Student: What surface does this nanobody cover on its target, 4-oxalocrotonate tautomerase from Hyphomonadaceae?

The target sequence is MPIVNFHLVEGQQTDASIKQLLIEAGEMYLDVFYPDQEPRPVARLRAFATMIKPEHFATAGVFMDEGGEHAPYFTFLALAGRPPEQHAALIKGFTDLLVKHVSCEAKMVRGMAVPIEPDLWGIGGRTASDIRKAEIEARSGT

The starting nanobody is EVQLVESGGGLVQAGGSLRLSCVASGIILANSLTAWYRQPPGNERDWVATIVRRWKIYADSVKGRFTVSRDNAKNTLYLQMNSLEPEDTATYYCWDEEDNIWGQGTLVTVSS

Tutor: It covers two helical stretches and their neighboring loops. One side runs from target E24 to E38 and is rich in acidic residues; the other runs from target P83 to L97. Numbering is sequential along each chain, with no antibody scheme. All structures and binding outcomes here come from computation rather than experiment.

Student: Call the best design so far the parent. The first variant changes the binder's W to I at position 55 and Y to S at position 58. In CDR2, W55 lies against target E24, E27, M28 and D31 and hydrogen-bonds to D31, while Y58 grazes target K92. Does the pair help, hurt or do neither?

Tutor: It hurts predicted binding badly, leaving no reliable bound arrangement. Losing tryptophan's broad ring and hydrogen bond is a plausible cause, but the two edits cannot be separated.

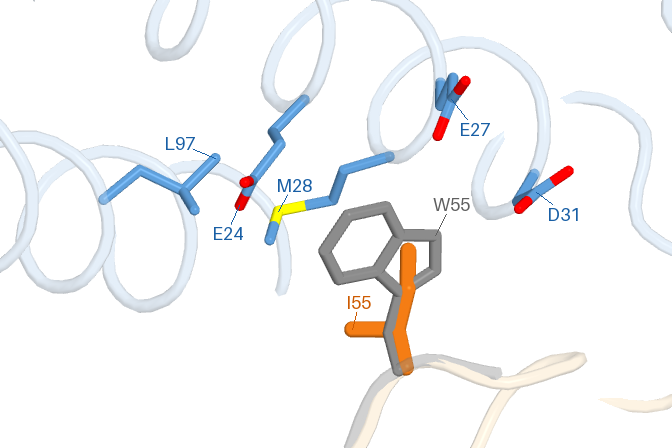
W to I at position 55 is overlaid on the parent's pose, with the old side chain gray, the new one orange, and target E24, E27, M28 and D31 blue. The close-ups each come from a single predicted structure, whose polar contacts are dashed; some don't hold up in repeat predictions, and the text doesn't count them.

Student: Binder R53 touches target P35, forms salt bridges with target D31 and E38, and hydrogen-bonds to the target's Q37 backbone. Does R to D at position 53 make the association less stable?

Tutor: Yes, it is predicted to be less stable, and the binder's placement becomes uncertain. Aspartate probably meets repulsion from the carboxylates that attract arginine.

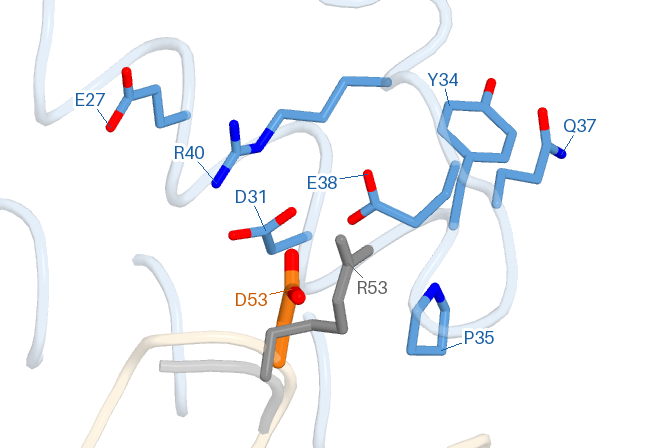
R to D at position 53 is overlaid on the parent's pose near target D31, P35 and E38.

Student: In CDR1, N31 rests against target D36. Should N to D at position 31 be avoided?

Tutor: Yes, predicted binding drops, with no dependable pose. The side chain keeps its size but becomes negative, which likely sits poorly beside the target's aspartate.

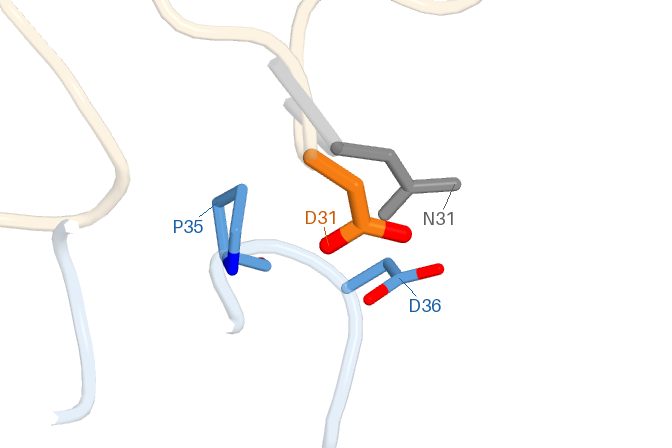
N to D at position 31 is overlaid on the parent's pose beside target P35 and D36.

Student: Back to the arginine bridging target D31 and E38: is R to Q at position 53 worse than the parent?

Tutor: Yes, it is predicted to be far worse, and no clear complex emerges. Glutamine is neutral, so polarity alone seems unable to replace arginine's charge and reach. Why it fares worse than aspartate is unexplained.

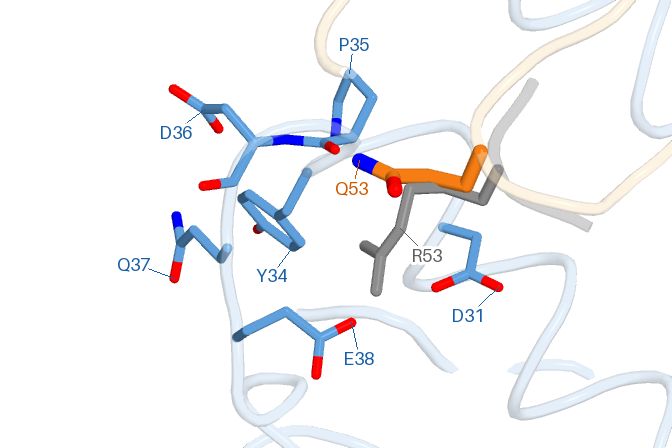
R to Q at position 53 is overlaid on the parent's pose near target D31, P35 and E38.

Student: Binder L33 only brushes target V32, E85 and A89, and binder I57 sits against target A89 and K92. How do you rate L to F at position 33 together with I to L at position 57?

Tutor: The pair greatly helps predicted binding, and this variant becomes the parent. F33 nestles against target V32, E85, Q86 and A89, while L57 keeps isoleucine's partners. Binder R53 loses its hydrogen bond to target Q37, but some close approaches between like charges also disappear. The aromatic ring plausibly fills space between the helices, though neither edit can take sole credit.

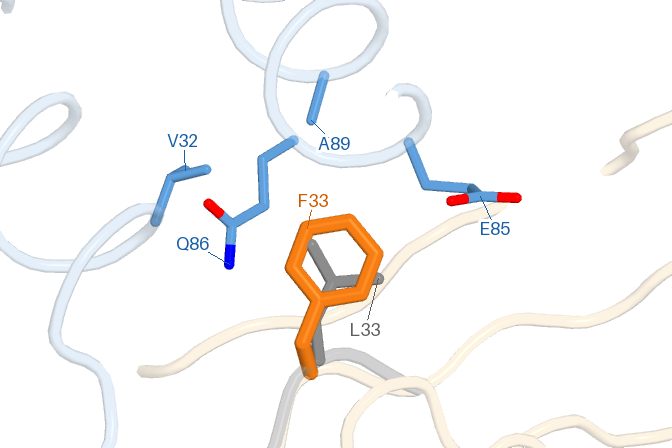
L to F at position 33 is shown with target V32, E85, Q86 and A89.

Student: In CDR3, E97 touches target P83 and hydrogen-bonds to target Q86. Does E to Q at position 97 destabilize the association?

Tutor: No, the modelled association becomes more stable, and the edit is carried forward. Q97 keeps both contacts and also lies against target Q86. An amide probably suits this spot because it hydrogen-bonds without bringing negative charge toward target E85.

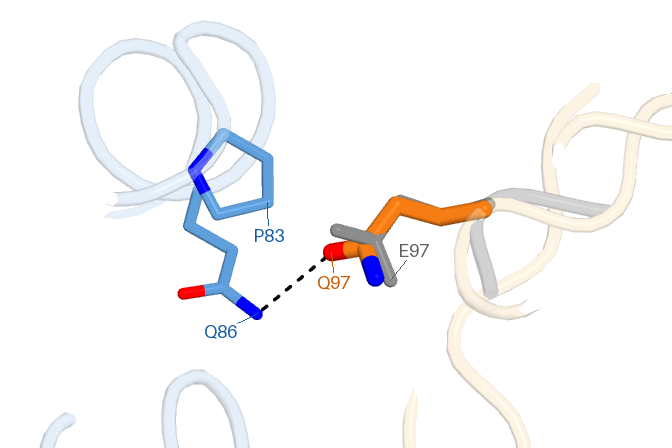
E to Q at position 97 is shown with target P83 and Q86.

Student: Binder T34 has no consistent contact with the target. Should T to L at position 34 be avoided?

Tutor: Yes, computed binding drops. Leucine makes no lasting contact either, and binder N31 loses touch with target D36. The effect may be indirect, perhaps a shift in CDR1.

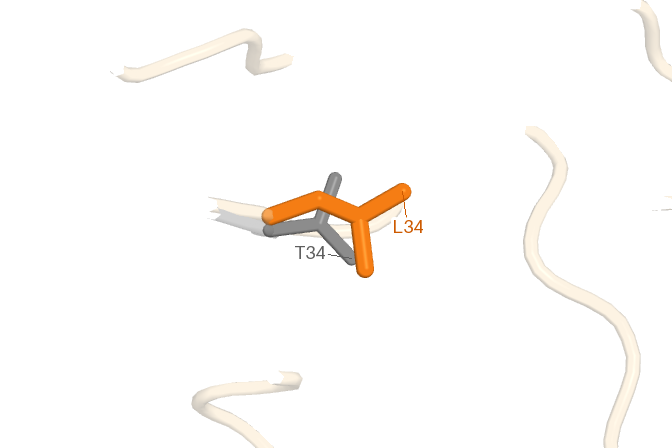
T to L at position 34 is shown with no target residue close enough to draw.

Student: Binder L57 leans on target A89 and K92. Is L to N at position 57 worse than the parent?

Tutor: Yes, it is predicted to be much worse, with no trustworthy pose. Alanine's methyl group and lysine's carbon chain offer a nonpolar surface, which a small polar amide likely covers poorly.

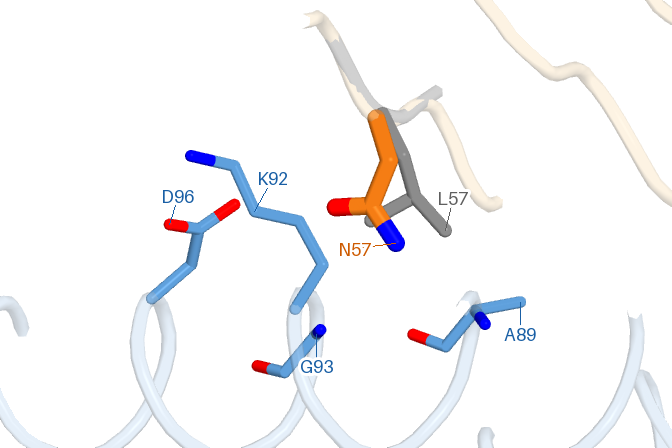
L to N at position 57 is overlaid on the parent's pose near target A89, K92, G93 and D96.

Student: Binder S32 just grazes target P35. Is S to E at position 32 helpful, harmful or neutral?

Tutor: It is harmful to predicted binding. The glutamate lands near target D36, and binder N31 loses its contact there. Binder R53 gains a salt bridge with target D31, but that apparently does not offset the repulsion and lost contact.

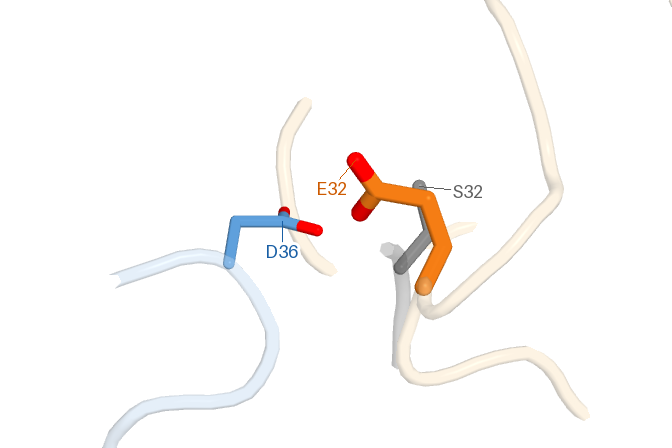
S to E at position 32 is shown beside target D36.

Student: In this parent, R53 touches target D31, P35 and R40, hydrogen-bonds to the P35 backbone and pairs with target E38. Does R to Y at position 53 make the association less stable?

Tutor: Yes, far less stable in the prediction. Tyrosine still lies against target D31, P35 and R40 and finds a hydrogen bond to the target's D36 backbone, but the salt bridge is gone. Together with aspartate and glutamine, this suggests that the acidic neighborhood favors a positive side chain.

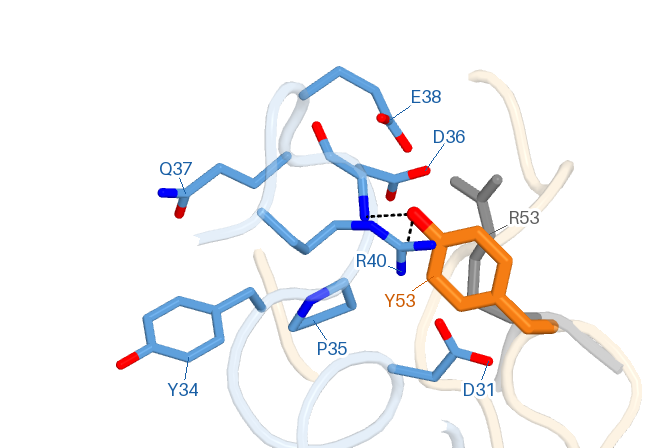
R to Y at position 53 is shown with target D31, P35, D36, E38 and R40.

Student: Binder Q97 contacts target P83 and Q86, hydrogen-bonding to the latter. Should Q to D at position 97 be avoided?

Tutor: Yes, binding is expected to drop. The shorter aspartate keeps the hydrogen bond but fits less closely against target Q86 and places negative charge near target E85. Both acids trail glutamine here, which points to charge as a liability.

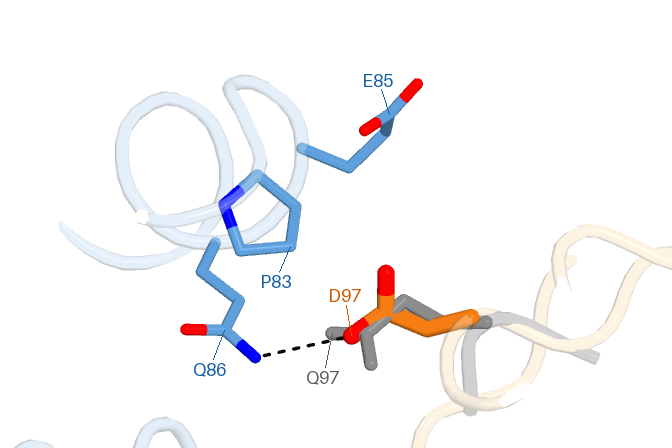
Q to D at position 97 is shown with target P83, E85 and Q86.

Student: Binder V52 meets target V32. Is V to A at position 52 worse than the parent?

Tutor: Yes, predicted binding is far worse, and the pose becomes doubtful. Alanine is probably too short to maintain the nonpolar contact that the two valines share.

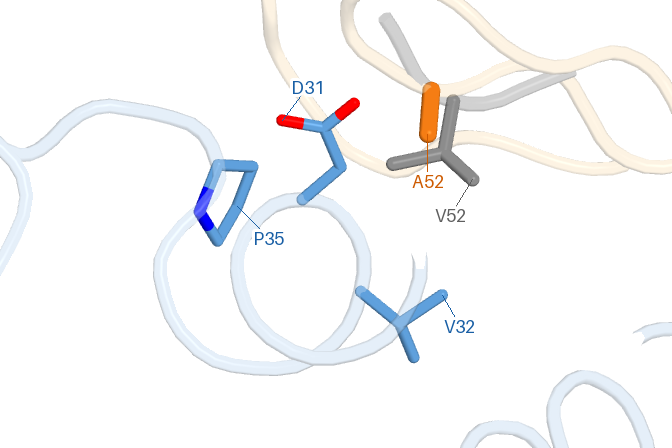
V to A at position 52 is shown with target D31, V32 and P35.

Student: Binder F33 sits among target V32, E85, Q86 and A89. How do you rate F to W at position 33?

Tutor: It severely hurts computed binding. Tryptophan touches the same residues, while binder Q97 loses its hydrogen bond to target Q86. The larger ring may crowd the site, though the contacts hardly explain so large a loss.

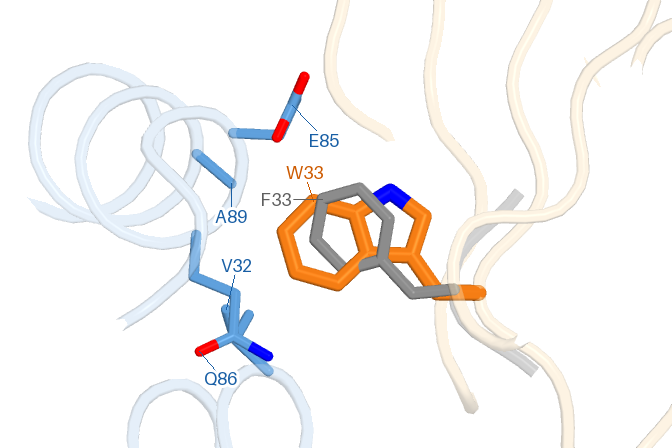
F to W at position 33 is shown with target V32, E85, Q86 and A89.

Student: Binder R54 forms a salt bridge with target E27. Does R to P at position 54 destabilize the association?

Tutor: Yes, predicted stability falls sharply, and no convincing bound arrangement remains. Proline cannot form that bridge, and its constrained backbone may also distort CDR2 between R53 and W55.

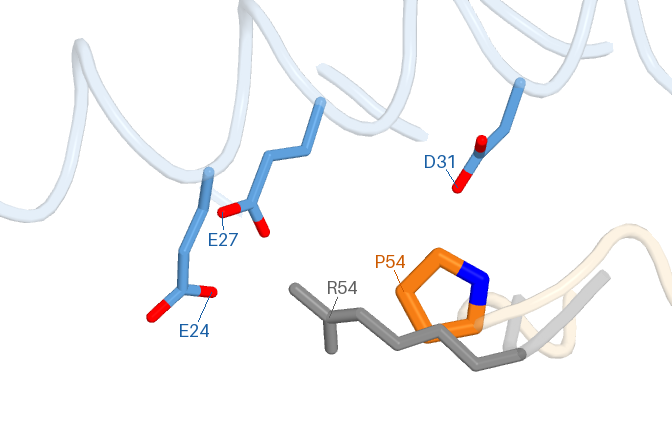
R to P at position 54 is overlaid on the parent's pose near target E24, E27 and D31.

Student: In CDR3, E98 lies close to target D36, another negative residue. Should E to K at position 98 be avoided?

Tutor: No, it boosts predicted binding, and this variant becomes the parent. K98 forms a salt bridge with target D36, so a likely repulsion gives way to attraction. Binder R53 also no longer sits close to the positive target R40.

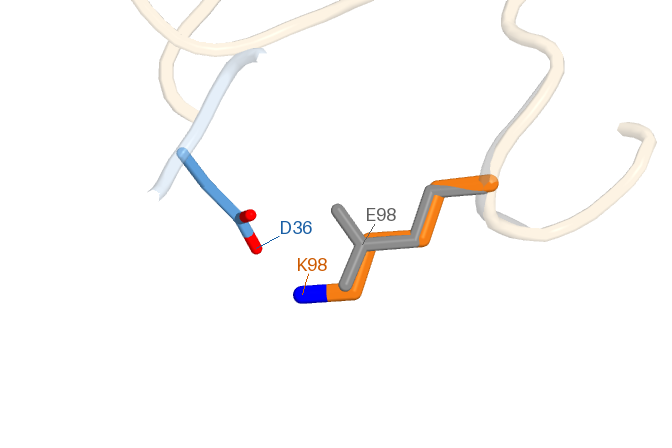
E to K at position 98 is shown beside target D36.

Student: Binder V52 still rests on target V32. Is V to F at position 52 worse than the parent?

Tutor: Yes, it is predicted to be far worse. Phenylalanine reaches target M28, D31 and V32, and binder R53 gains polar contacts while nearing target R40 again. However, binder N31, F33 and L57 lose contact with target D36, Q86 and K92, respectively. The added bulk seems to disturb the fit across the interface.

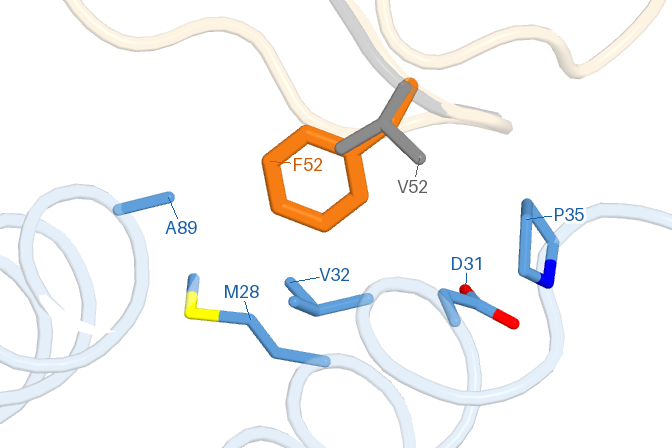
V to F at position 52 is shown with target M28, D31 and V32.

Student: Binder N31 touches target D36. Does N to K at position 31 help, hurt or do neither?

Tutor: Neither, as predicted binding is about the same, so the parent keeps asparagine. Lysine touches target D36 without forming a salt bridge, which may be why its charge adds nothing evident.

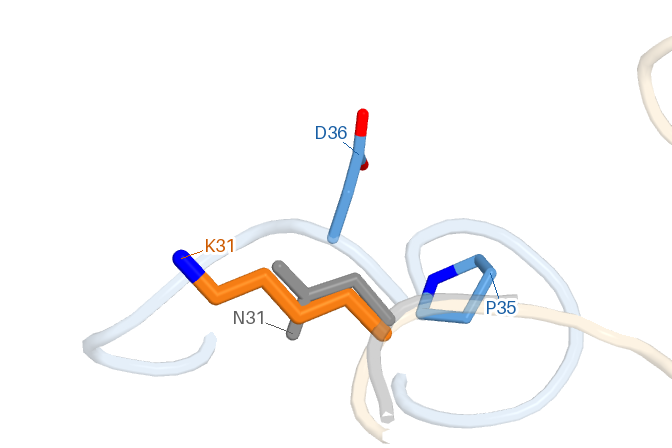
N to K at position 31 is shown with target P35 and D36.

Student: Binder K98 pairs with target D36. Does K to R at position 98 make the association less stable?

Tutor: No, modelled stability is about the same, and lysine stays. Arginine makes no consistent target contact, which suggests that the earlier gain here owes more to removing glutamate's negative charge than to a particular salt bridge.

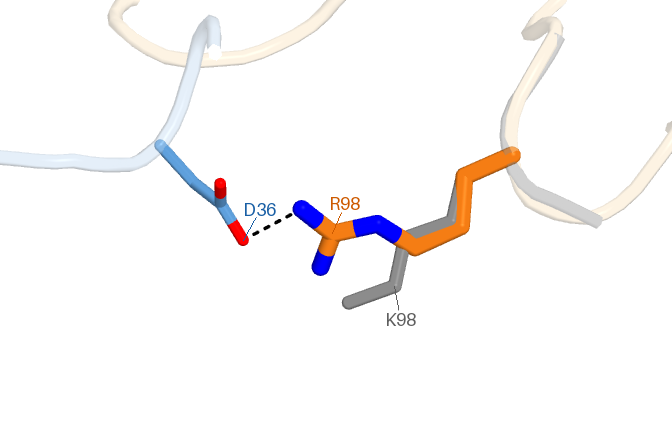
K to R at position 98 is shown beside target D36.

Student: Which design comes out best overall?

Tutor: The one carrying L to F at position 33, I to L at position 57, E to Q at position 97 and E to K at position 98. It is predicted to bind far better than the start, with a confidently modelled interface.

Its sequence is EVQLVESGGGLVQAGGSLRLSCVASGIILANSFTAWYRQPPGNERDWVATIVRRWKLYADSVKGRFTVSRDNAKNTLYLQMNSLEPEDTATYYCWDQKDNIWGQGTLVTVSS

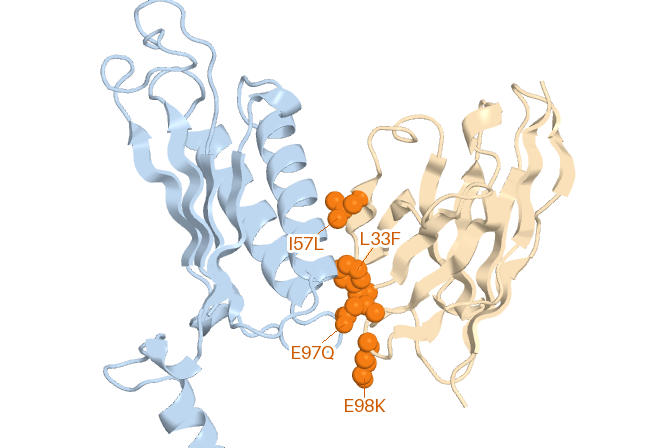
The whole final complex is shown with the target pale blue, the binder pale orange, and the side chains that differ from the start as orange spheres.

Student: So what does this target want from a binder?

Tutor: The predictions favor a closely fitted nonpolar center, with binder F33, V52 and L57 covering target V32, A89 and their neighbors. Size seems critical: phenylalanine beats tryptophan at 33, and valine beats both alanine and phenylalanine at 52. Binder W55 adds a broad ring around target M28, although no variant isolates its contribution.

Facing the target's acidic stretch, they favor arginine at binder positions 53 and 54, even though R53 shows no salt bridge in the final model. Lysine or arginine suits binder position 98, and neutral glutamine suits 97, beside target Q86.

They argue against acidic side chains at binder positions 31, 32, 53, 97 and 98, and against proline at 54, asparagine at 57 and leucine at 34. Extra contacts alone do not ensure better predicted binding, especially when they cost the fit elsewhere.